Designing a minibinder against glycine cleavage system H protein

The starting design was a 64-residue minibinder that could not be placed with any confidence on its target, the glycine cleavage system H protein from unclassified Spirochaetota. All structures and effects on binding described here came from computer prediction, not from experiments.

Target sequence: MERKFTKEHEWISCEKGVCTVGISNYAQKELGDVVYVSLTKDIGDKVNKGDDVAEIESVKSVSQIYAPVAGEVAEFNSIFEDESQSGAVNEDPYGKGWIFKLKISDEKELNDLLSEKDYEDYIKTL

Starting binder sequence: MRKYLIQLSKRKRKLIEENLASASEIIYVDKNKDAIVPEEVFEAIVRLFEERGMPLYVVEEDLQ

Folding the sequences together gives this model.
């Protein structure tokens, strides 16, 4: 499924009602070296668009990762249970560095998000 | 007295609360990510995080 983006630099890719969420390549470059990744919600929690779902700690800062659409928190990437693997966010933000999954019931919310092209245009303005 | 503006994740906030009696002097702002700390508390946090190899992000060193 095509990735959609938020202006907060989350990406989301959905397949049959299950969506994978992470941060963009632009965002990981801005953060610097990632040292810790965790959920701020529990598996099974229902969230609204814009709710705080995860945190990323880098050498520079702490950043929140927000739900791009409403859904239920379904999974946390188990690679991040090992702090030494946190750099996967930097190395492969669209692949191994995915953060959490949402179960969604309304895929129409994805239509409000940026296409990859529109996101690329947006980050040029920053 | 000097105050610092720092950023704390949920896990770091919990660690501070569990390990420092002076945690009650911390003022959290902006969804509890940002924290205003007196200098003495800041120095204790620095030592606590250094012992654990944890980075500490300082937004401003002389907040009034």
């Amino acid at each position: 499924m095509e990735r959609k983006f938020t202006k907060e630099h989350e990406w989301i890719s959905c397949e049959k009602g299950v969506c994978t969420v992470g941060i963009s390549n632009y965002a990981q470059k801005e953060l610097g070296d990632v040292v810790y990744v965790s959920l701020t919600k529990d598996i099974g929690d229902k969230v609204n668009k814009g709710d705080d779902v995860a945190e990323i700690e880098s050498v520079k800062s702490v950043s929140q990762i927000y739900a791009p659409v409403a859904g239920e928190v379904a999974e946390f990437n188990s690679i991040f249970e090992d702090e030494s693997q946190s750099g996967a966010v930097n190395e492969d933000p669209y692949g191994k560095g995915w953060i959490f999954k949402l179960k969604i019931s309304d895929e129409k919310e994805l239509n409000d998000l940026l296409s990859e092209k529109d996101y690329e245009d947006y980050i040029k303005t920053l | 007295m000097r105050k610092y503006l720092i950023q704390l994740s949920k896990r770091k906030r919990k660690l501070i609360e569990e390990n420092l009696a002076s945690a009650s002097e911390i003022i959290y702002v902006d969804k509890n990510k940002d924290a205003i700390v007196p200098e003495e508390v800041f120095e204790a946090i620095v030592r606590l995080f250094e012992e654990r190899g944890m980075p500490l992000y300082v937004v401003e060193e002389d907040l009034q």

Each step made replacements in the best binder so far, called the parent, and was judged against it.

Step 1, S9A/Y57W, ranked worse than the starting design. It removed a hydroxyl at one binder loop position and enlarged the aromatic ring at another. Neither design had a reliable placement, so contacts could not explain the loss.

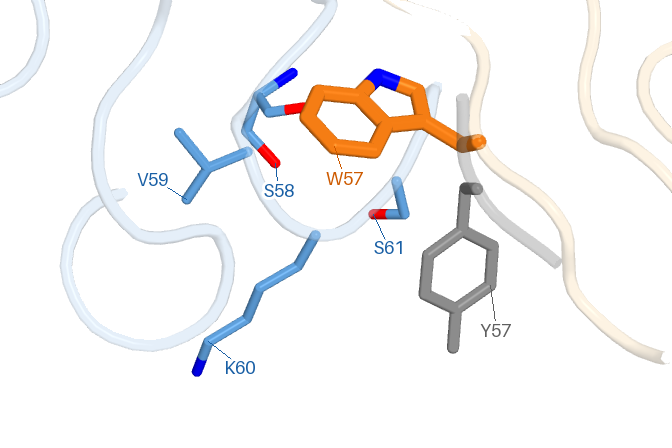
Binder Y57W, with the old side chain in gray, the new one in orange, and target Ser58, Val59, Lys60 and Ser61 in blue. Dashes in these pictures mark polar contacts in a single prediction; only those that persist from model to model count as bonds in the text.

In step 2, S9H/Y57N underperformed in silico. The same loop positions received an imidazole ring and a small amide, and the binder still found no definite site.

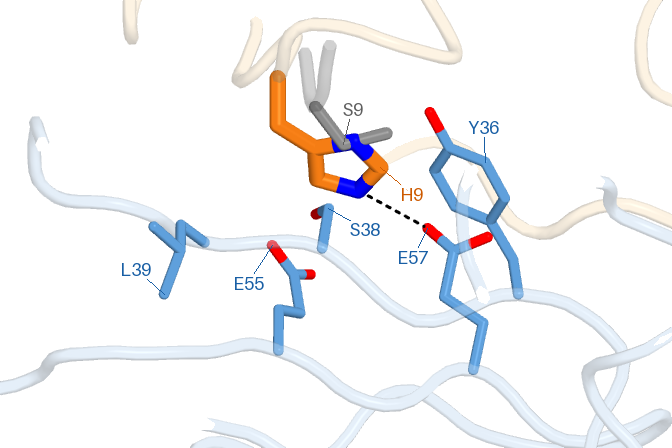
Binder S9H, overlaid on the old binder, with target Tyr36, Ser38, Leu39, Glu55 and Glu57.

Step 3, K12E/K33R, was a predicted loss. It reversed a charge in the binder's first helix and kept a positive one in a loop. The placement stayed uncertain, leaving the cause unknown.

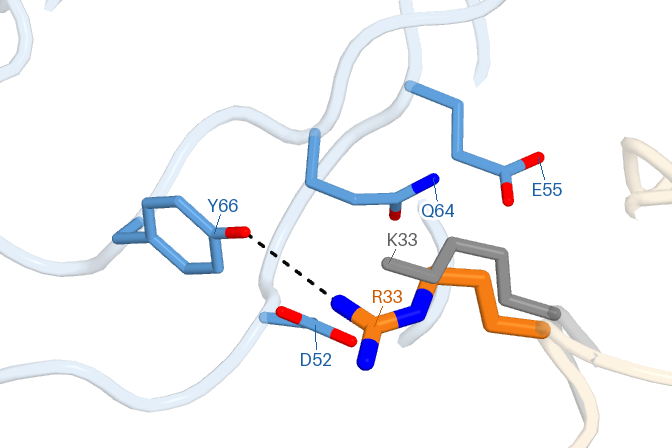
Binder K33R, overlaid on the old binder, with target Asp52, Glu55, Gln64 and Tyr66.

Step 4, K12Q/Y57W, ranked far better and became the parent. The binder now had a defined position. Its Trp57 lay against target Glu57, Lys60, Ser61 and Val62 and hydrogen-bonded to the backbone of target Ser58, while its Gln12 only grazed target Glu57. A broad indole plausibly suited this stretch of strand and loop. Yet Y57W had also been part of step 1, so the gain probably depended as well on keeping binder Ser9, replacing binder Lys12, or both.

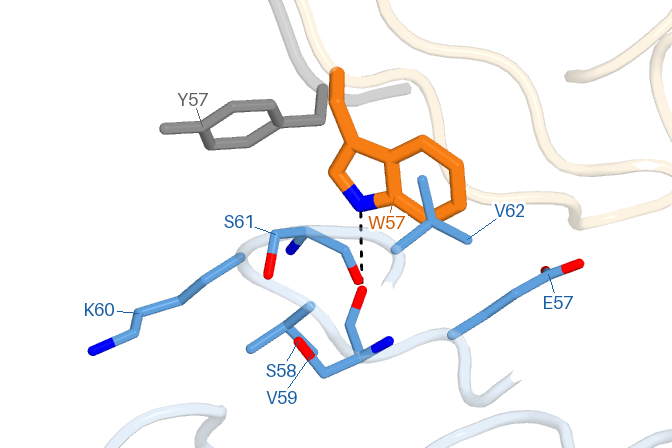
Binder Y57W beside the target stretch from Glu57 to Val62.

With K10R/R11K in step 5, computed binding went down sharply. In the parent's first helix, Lys10 rested on target Thr40 and hydrogen-bonded to its backbone, while its own backbone bonded to target Glu55. Binder Arg11 lay against target Tyr36 and Glu57 and formed salt bridges with target Glu57 and Glu83. The swap preserved charge but left no reliable placement, suggesting that side-chain shape mattered at one or both positions.

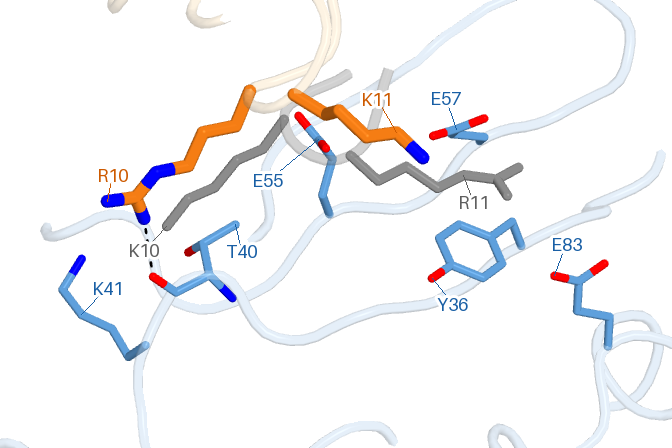
Binder K10R/R11K with target Tyr36, Thr40, Lys41, Glu55, Glu57 and Glu83.

Step 6, K33M/D34E, outperformed the parent in silico, and both replacements were carried forward. Binder Lys33 had only brushed target Val62, whereas Met33 nestled against target Glu55, Val62, Ser63 and Gln64. Binder Gln7 also gained contact with target Val62 and a hydrogen bond to its backbone. Position 34, in the binder's second strand, made no lasting contact before or after. A flexible, nonpolar methionine covering the target strand was therefore the likelier cause, though it was not tested alone.

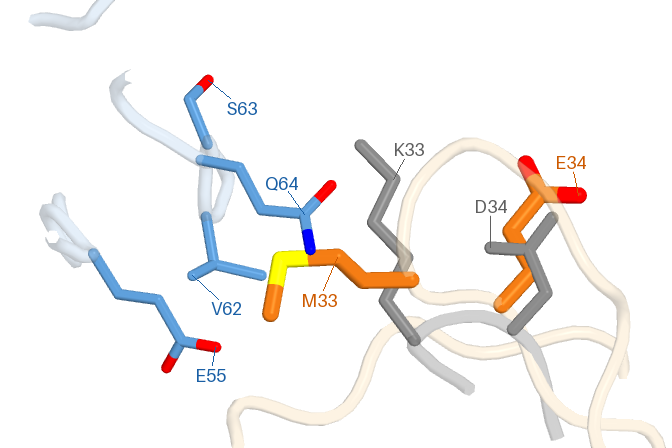
Binder K33M/D34E with target Glu55, Val62, Ser63 and Gln64.

Step 7, R11Y/W57A, brought a large predicted loss against this new parent. Tyrosine could not form binder Arg11's salt bridges, and alanine lacked the ring that had covered the target loop. Either could have explained why the binder no longer settled in a definite position.

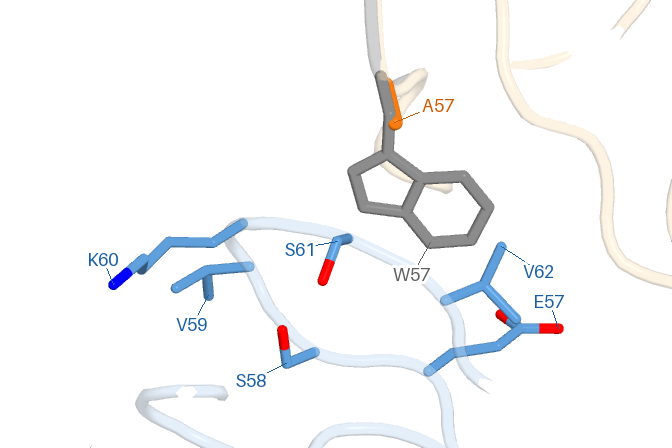
Binder W57A, laid onto the parent's pose, with target Glu57 through Val62.

In step 8, Q7R/R11W ranked far worse. It replaced the binder glutamine that bonded to target Val62 and put a bulky, neutral ring where arginine had met target Glu57 and Glu83. The placement became uncertain, perhaps through loss of that charge pairing.

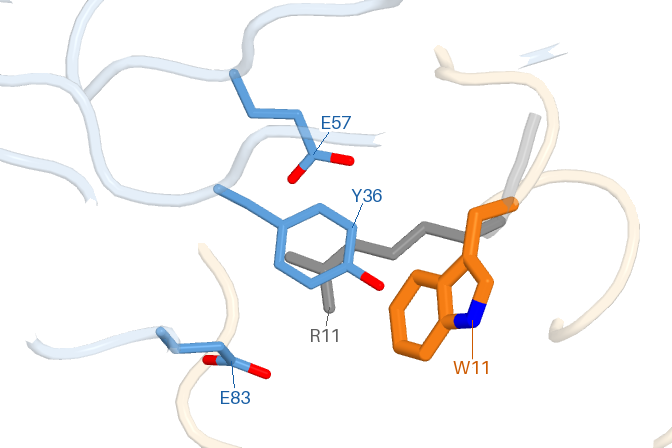
Binder R11W, laid onto the parent's pose, with target Tyr36, Glu57 and Glu83.

Step 9, L8H/R11W, underperformed heavily in silico, again without a dependable placement. Binder Leu8 had made only glancing contact with target Val62, so suspicion fell mainly on the loss of binder Arg11, although a polar histidine might also have disturbed the binder's own packing.

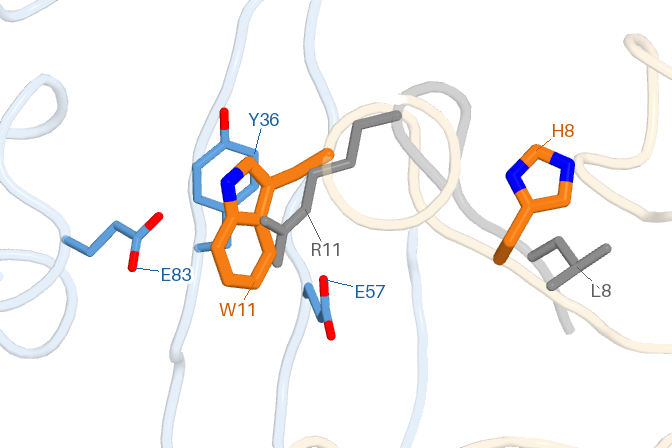
Binder L8H/R11W with target Tyr36, Glu57 and Glu83.

R11K/M33Q, in step 10, sent computed binding far down and left the binder without a clear site. Lysine kept the charge but lacked arginine's flat, forked tip, which may have helped it span target Glu57 and Glu83 beside Tyr36. Glutamine put a polar amide where methionine had covered target Val62. The two effects could not be separated.

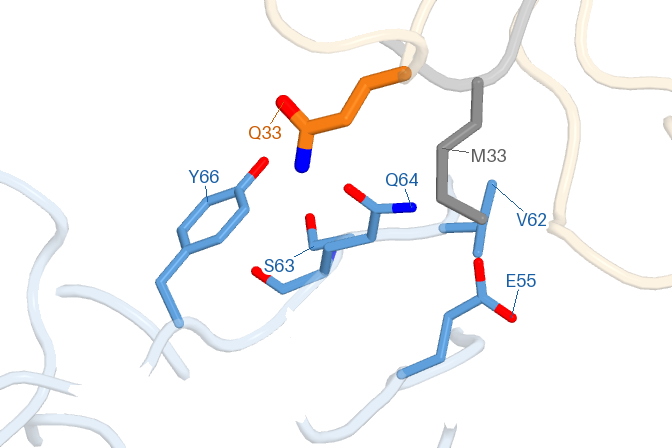
Binder M33Q with target Glu55, Val62, Ser63, Gln64 and Tyr66.

Step 11, K10R/W57R, ranked far worse. The binder stayed in place, with Arg10 forming salt bridges to target Asp52 and Glu55 but losing the hydrogen bond to target Thr40. Binder Arg57 paired with target Glu57 and kept tryptophan's other contacts, and binder Ser9 gained contact with target Val62. The contacts did not readily explain the loss; possibly exposed salt bridges were poor compensation for an aromatic surface.

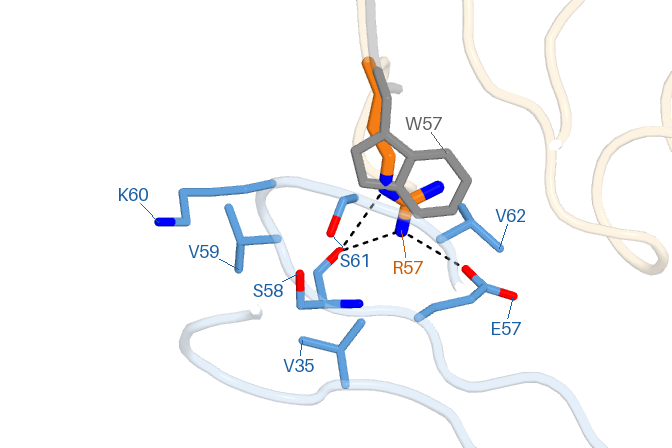
Binder W57R with target Val35 and Glu57 through Val62.

Step 12, K10S/W57Y, produced a large predicted loss. The short binder Ser10 hydrogen-bonded to target Glu55 but no longer reached target Thr40. Binder Tyr57 kept the bond to target Ser58 and the packing from Lys60 to Val62, but lost contact with target Glu57. Reduced reach at either position may have been responsible.

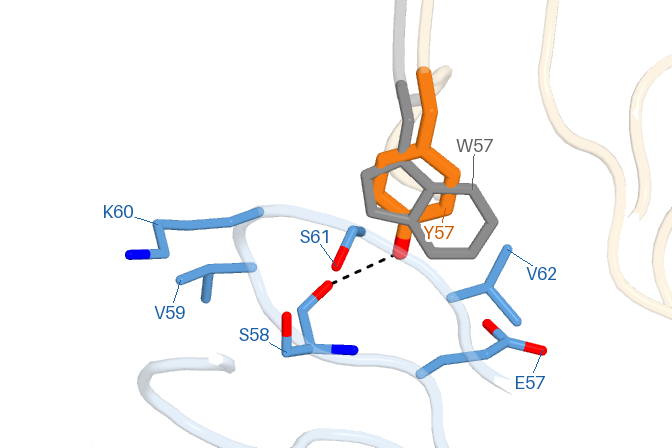
Binder W57Y beside target Glu57 through Val62.

After S9T/R11I in step 13, computed binding fell steeply, and no trustworthy placement remained. Binder Ser9 had touched and hydrogen-bonded to target Glu57, a bond unavailable to the alanine of step 1. Threonine kept the hydroxyl but added a branch, while isoleucine removed binder Arg11's charge, so both may have upset the fit around that glutamate.

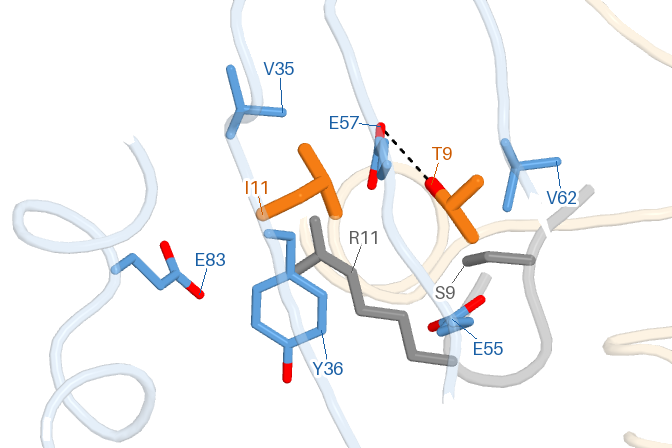
Binder S9T/R11I with target Val35, Tyr36, Glu55, Glu57, Val62 and Glu83.

Step 14, Q7N/M33S, fell far behind the parent in silico. Binder Asn7 lost the backbone hydrogen bond to target Val62 and scarcely reached that residue, and binder Ser33 only skimmed target Val62 and Gln64. Both side chains appeared too short to engage the target strand.

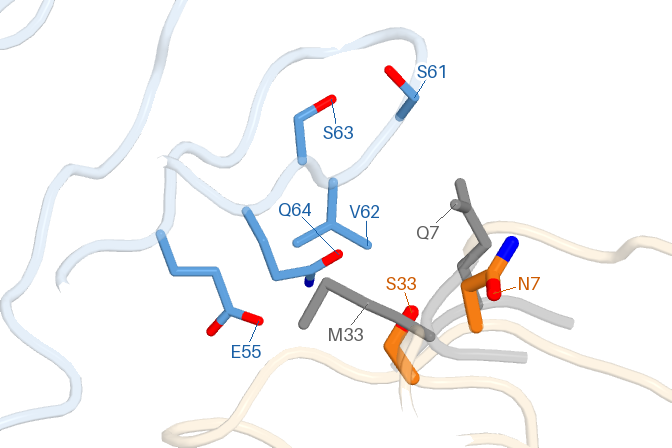
Binder Q7N/M33S with target Glu55 and Ser61 through Gln64.

In step 15, K10H/W57Q ranked much worse. Binder His10 engaged target Glu55 but let go of Thr40, and binder Gln57 held the target loop without packing against target Glu57. Binder Gln12 picked up a hydrogen bond to that glutamate, while binder Met33 lost touch with target Glu55. New polar contacts again seemed not to make up for those given up.

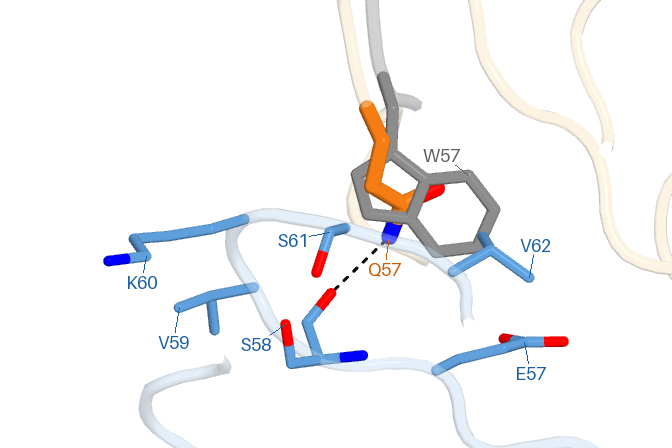
Binder W57Q with target Glu57 through Val62.

Step 16, K10Q/M33F, was a predicted loss. Binder Phe33 met the same target residues as methionine had, but binder Gln10 kept only its backbone bond to target Glu55, and binder Gln7 lost its bond to target Val62. The cost may have come from releasing target Thr40, or from the rigid ring shifting its neighbours.

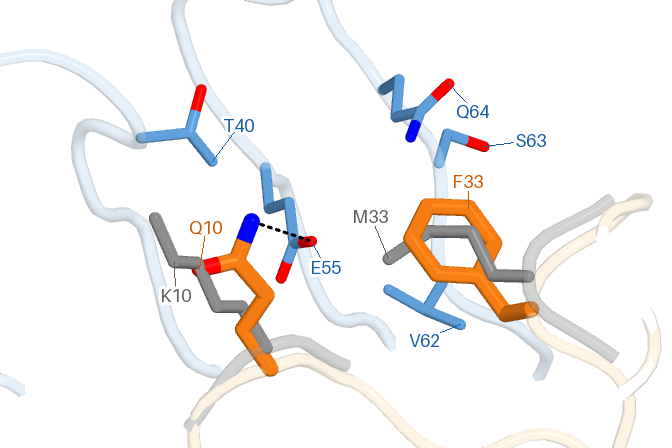
Binder K10Q/M33F with target Thr40, Glu55, Val62, Ser63 and Gln64.

With Q7E/W57Y in step 17, computed binding dropped a long way. Binder Glu7 hardly met target Val62 and lost the backbone bond, plausibly because a carboxylate cannot donate a hydrogen bond as an amide can. Binder Tyr57 again missed target Glu57, and binder Met33 lost contact with target Glu55. Neither replacement could be blamed alone.

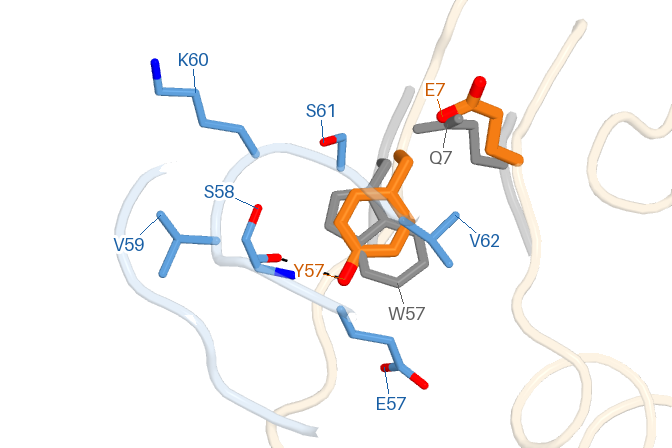
Binder Q7E/W57Y with target Glu57 through Val62.

The best design overall came from step 6 and carried K12Q/K33M/D34E/Y57W. It ranked far better than the start and had a confidently predicted interface.

Its sequence: MRKYLIQLSKRQRKLIEENLASASEIIYVDKNMEAIVPEEVFEAIVRLFEERGMPLWVVEEDLQ

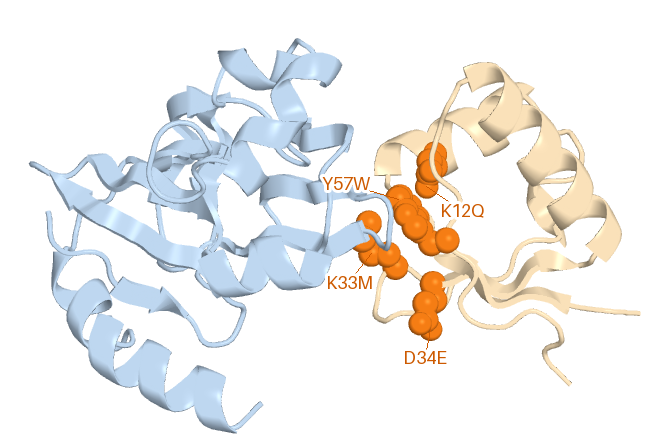
The whole final complex, with the target in pale blue, the binder in pale orange and the side chains of K12Q/K33M/D34E/Y57W as orange spheres.

The predictions favored a binder that covered the target's strands and loop from Glu55 to Gln64. On the binder, this meant a broad aromatic Trp57 over the loop, a long nonpolar Met33 beside target Val62, and a Gln7 amide long enough to reach that valine's backbone. Binder Arg11 paired with target Glu57 and Glu83, binder Ser9 offered target Glu57 a small hydroxyl, binder Lys10 reached target Thr40, and binder Pro55 rested on target Val35.

The predictions disfavored every variant that replaced binder Arg11, even with lysine, as well as those that shortened Gln7 and Met33 or traded Lys10 and Trp57 for other polar contacts, salt bridges included. Because the replacements always came in pairs, these preferences at single positions remained inferences.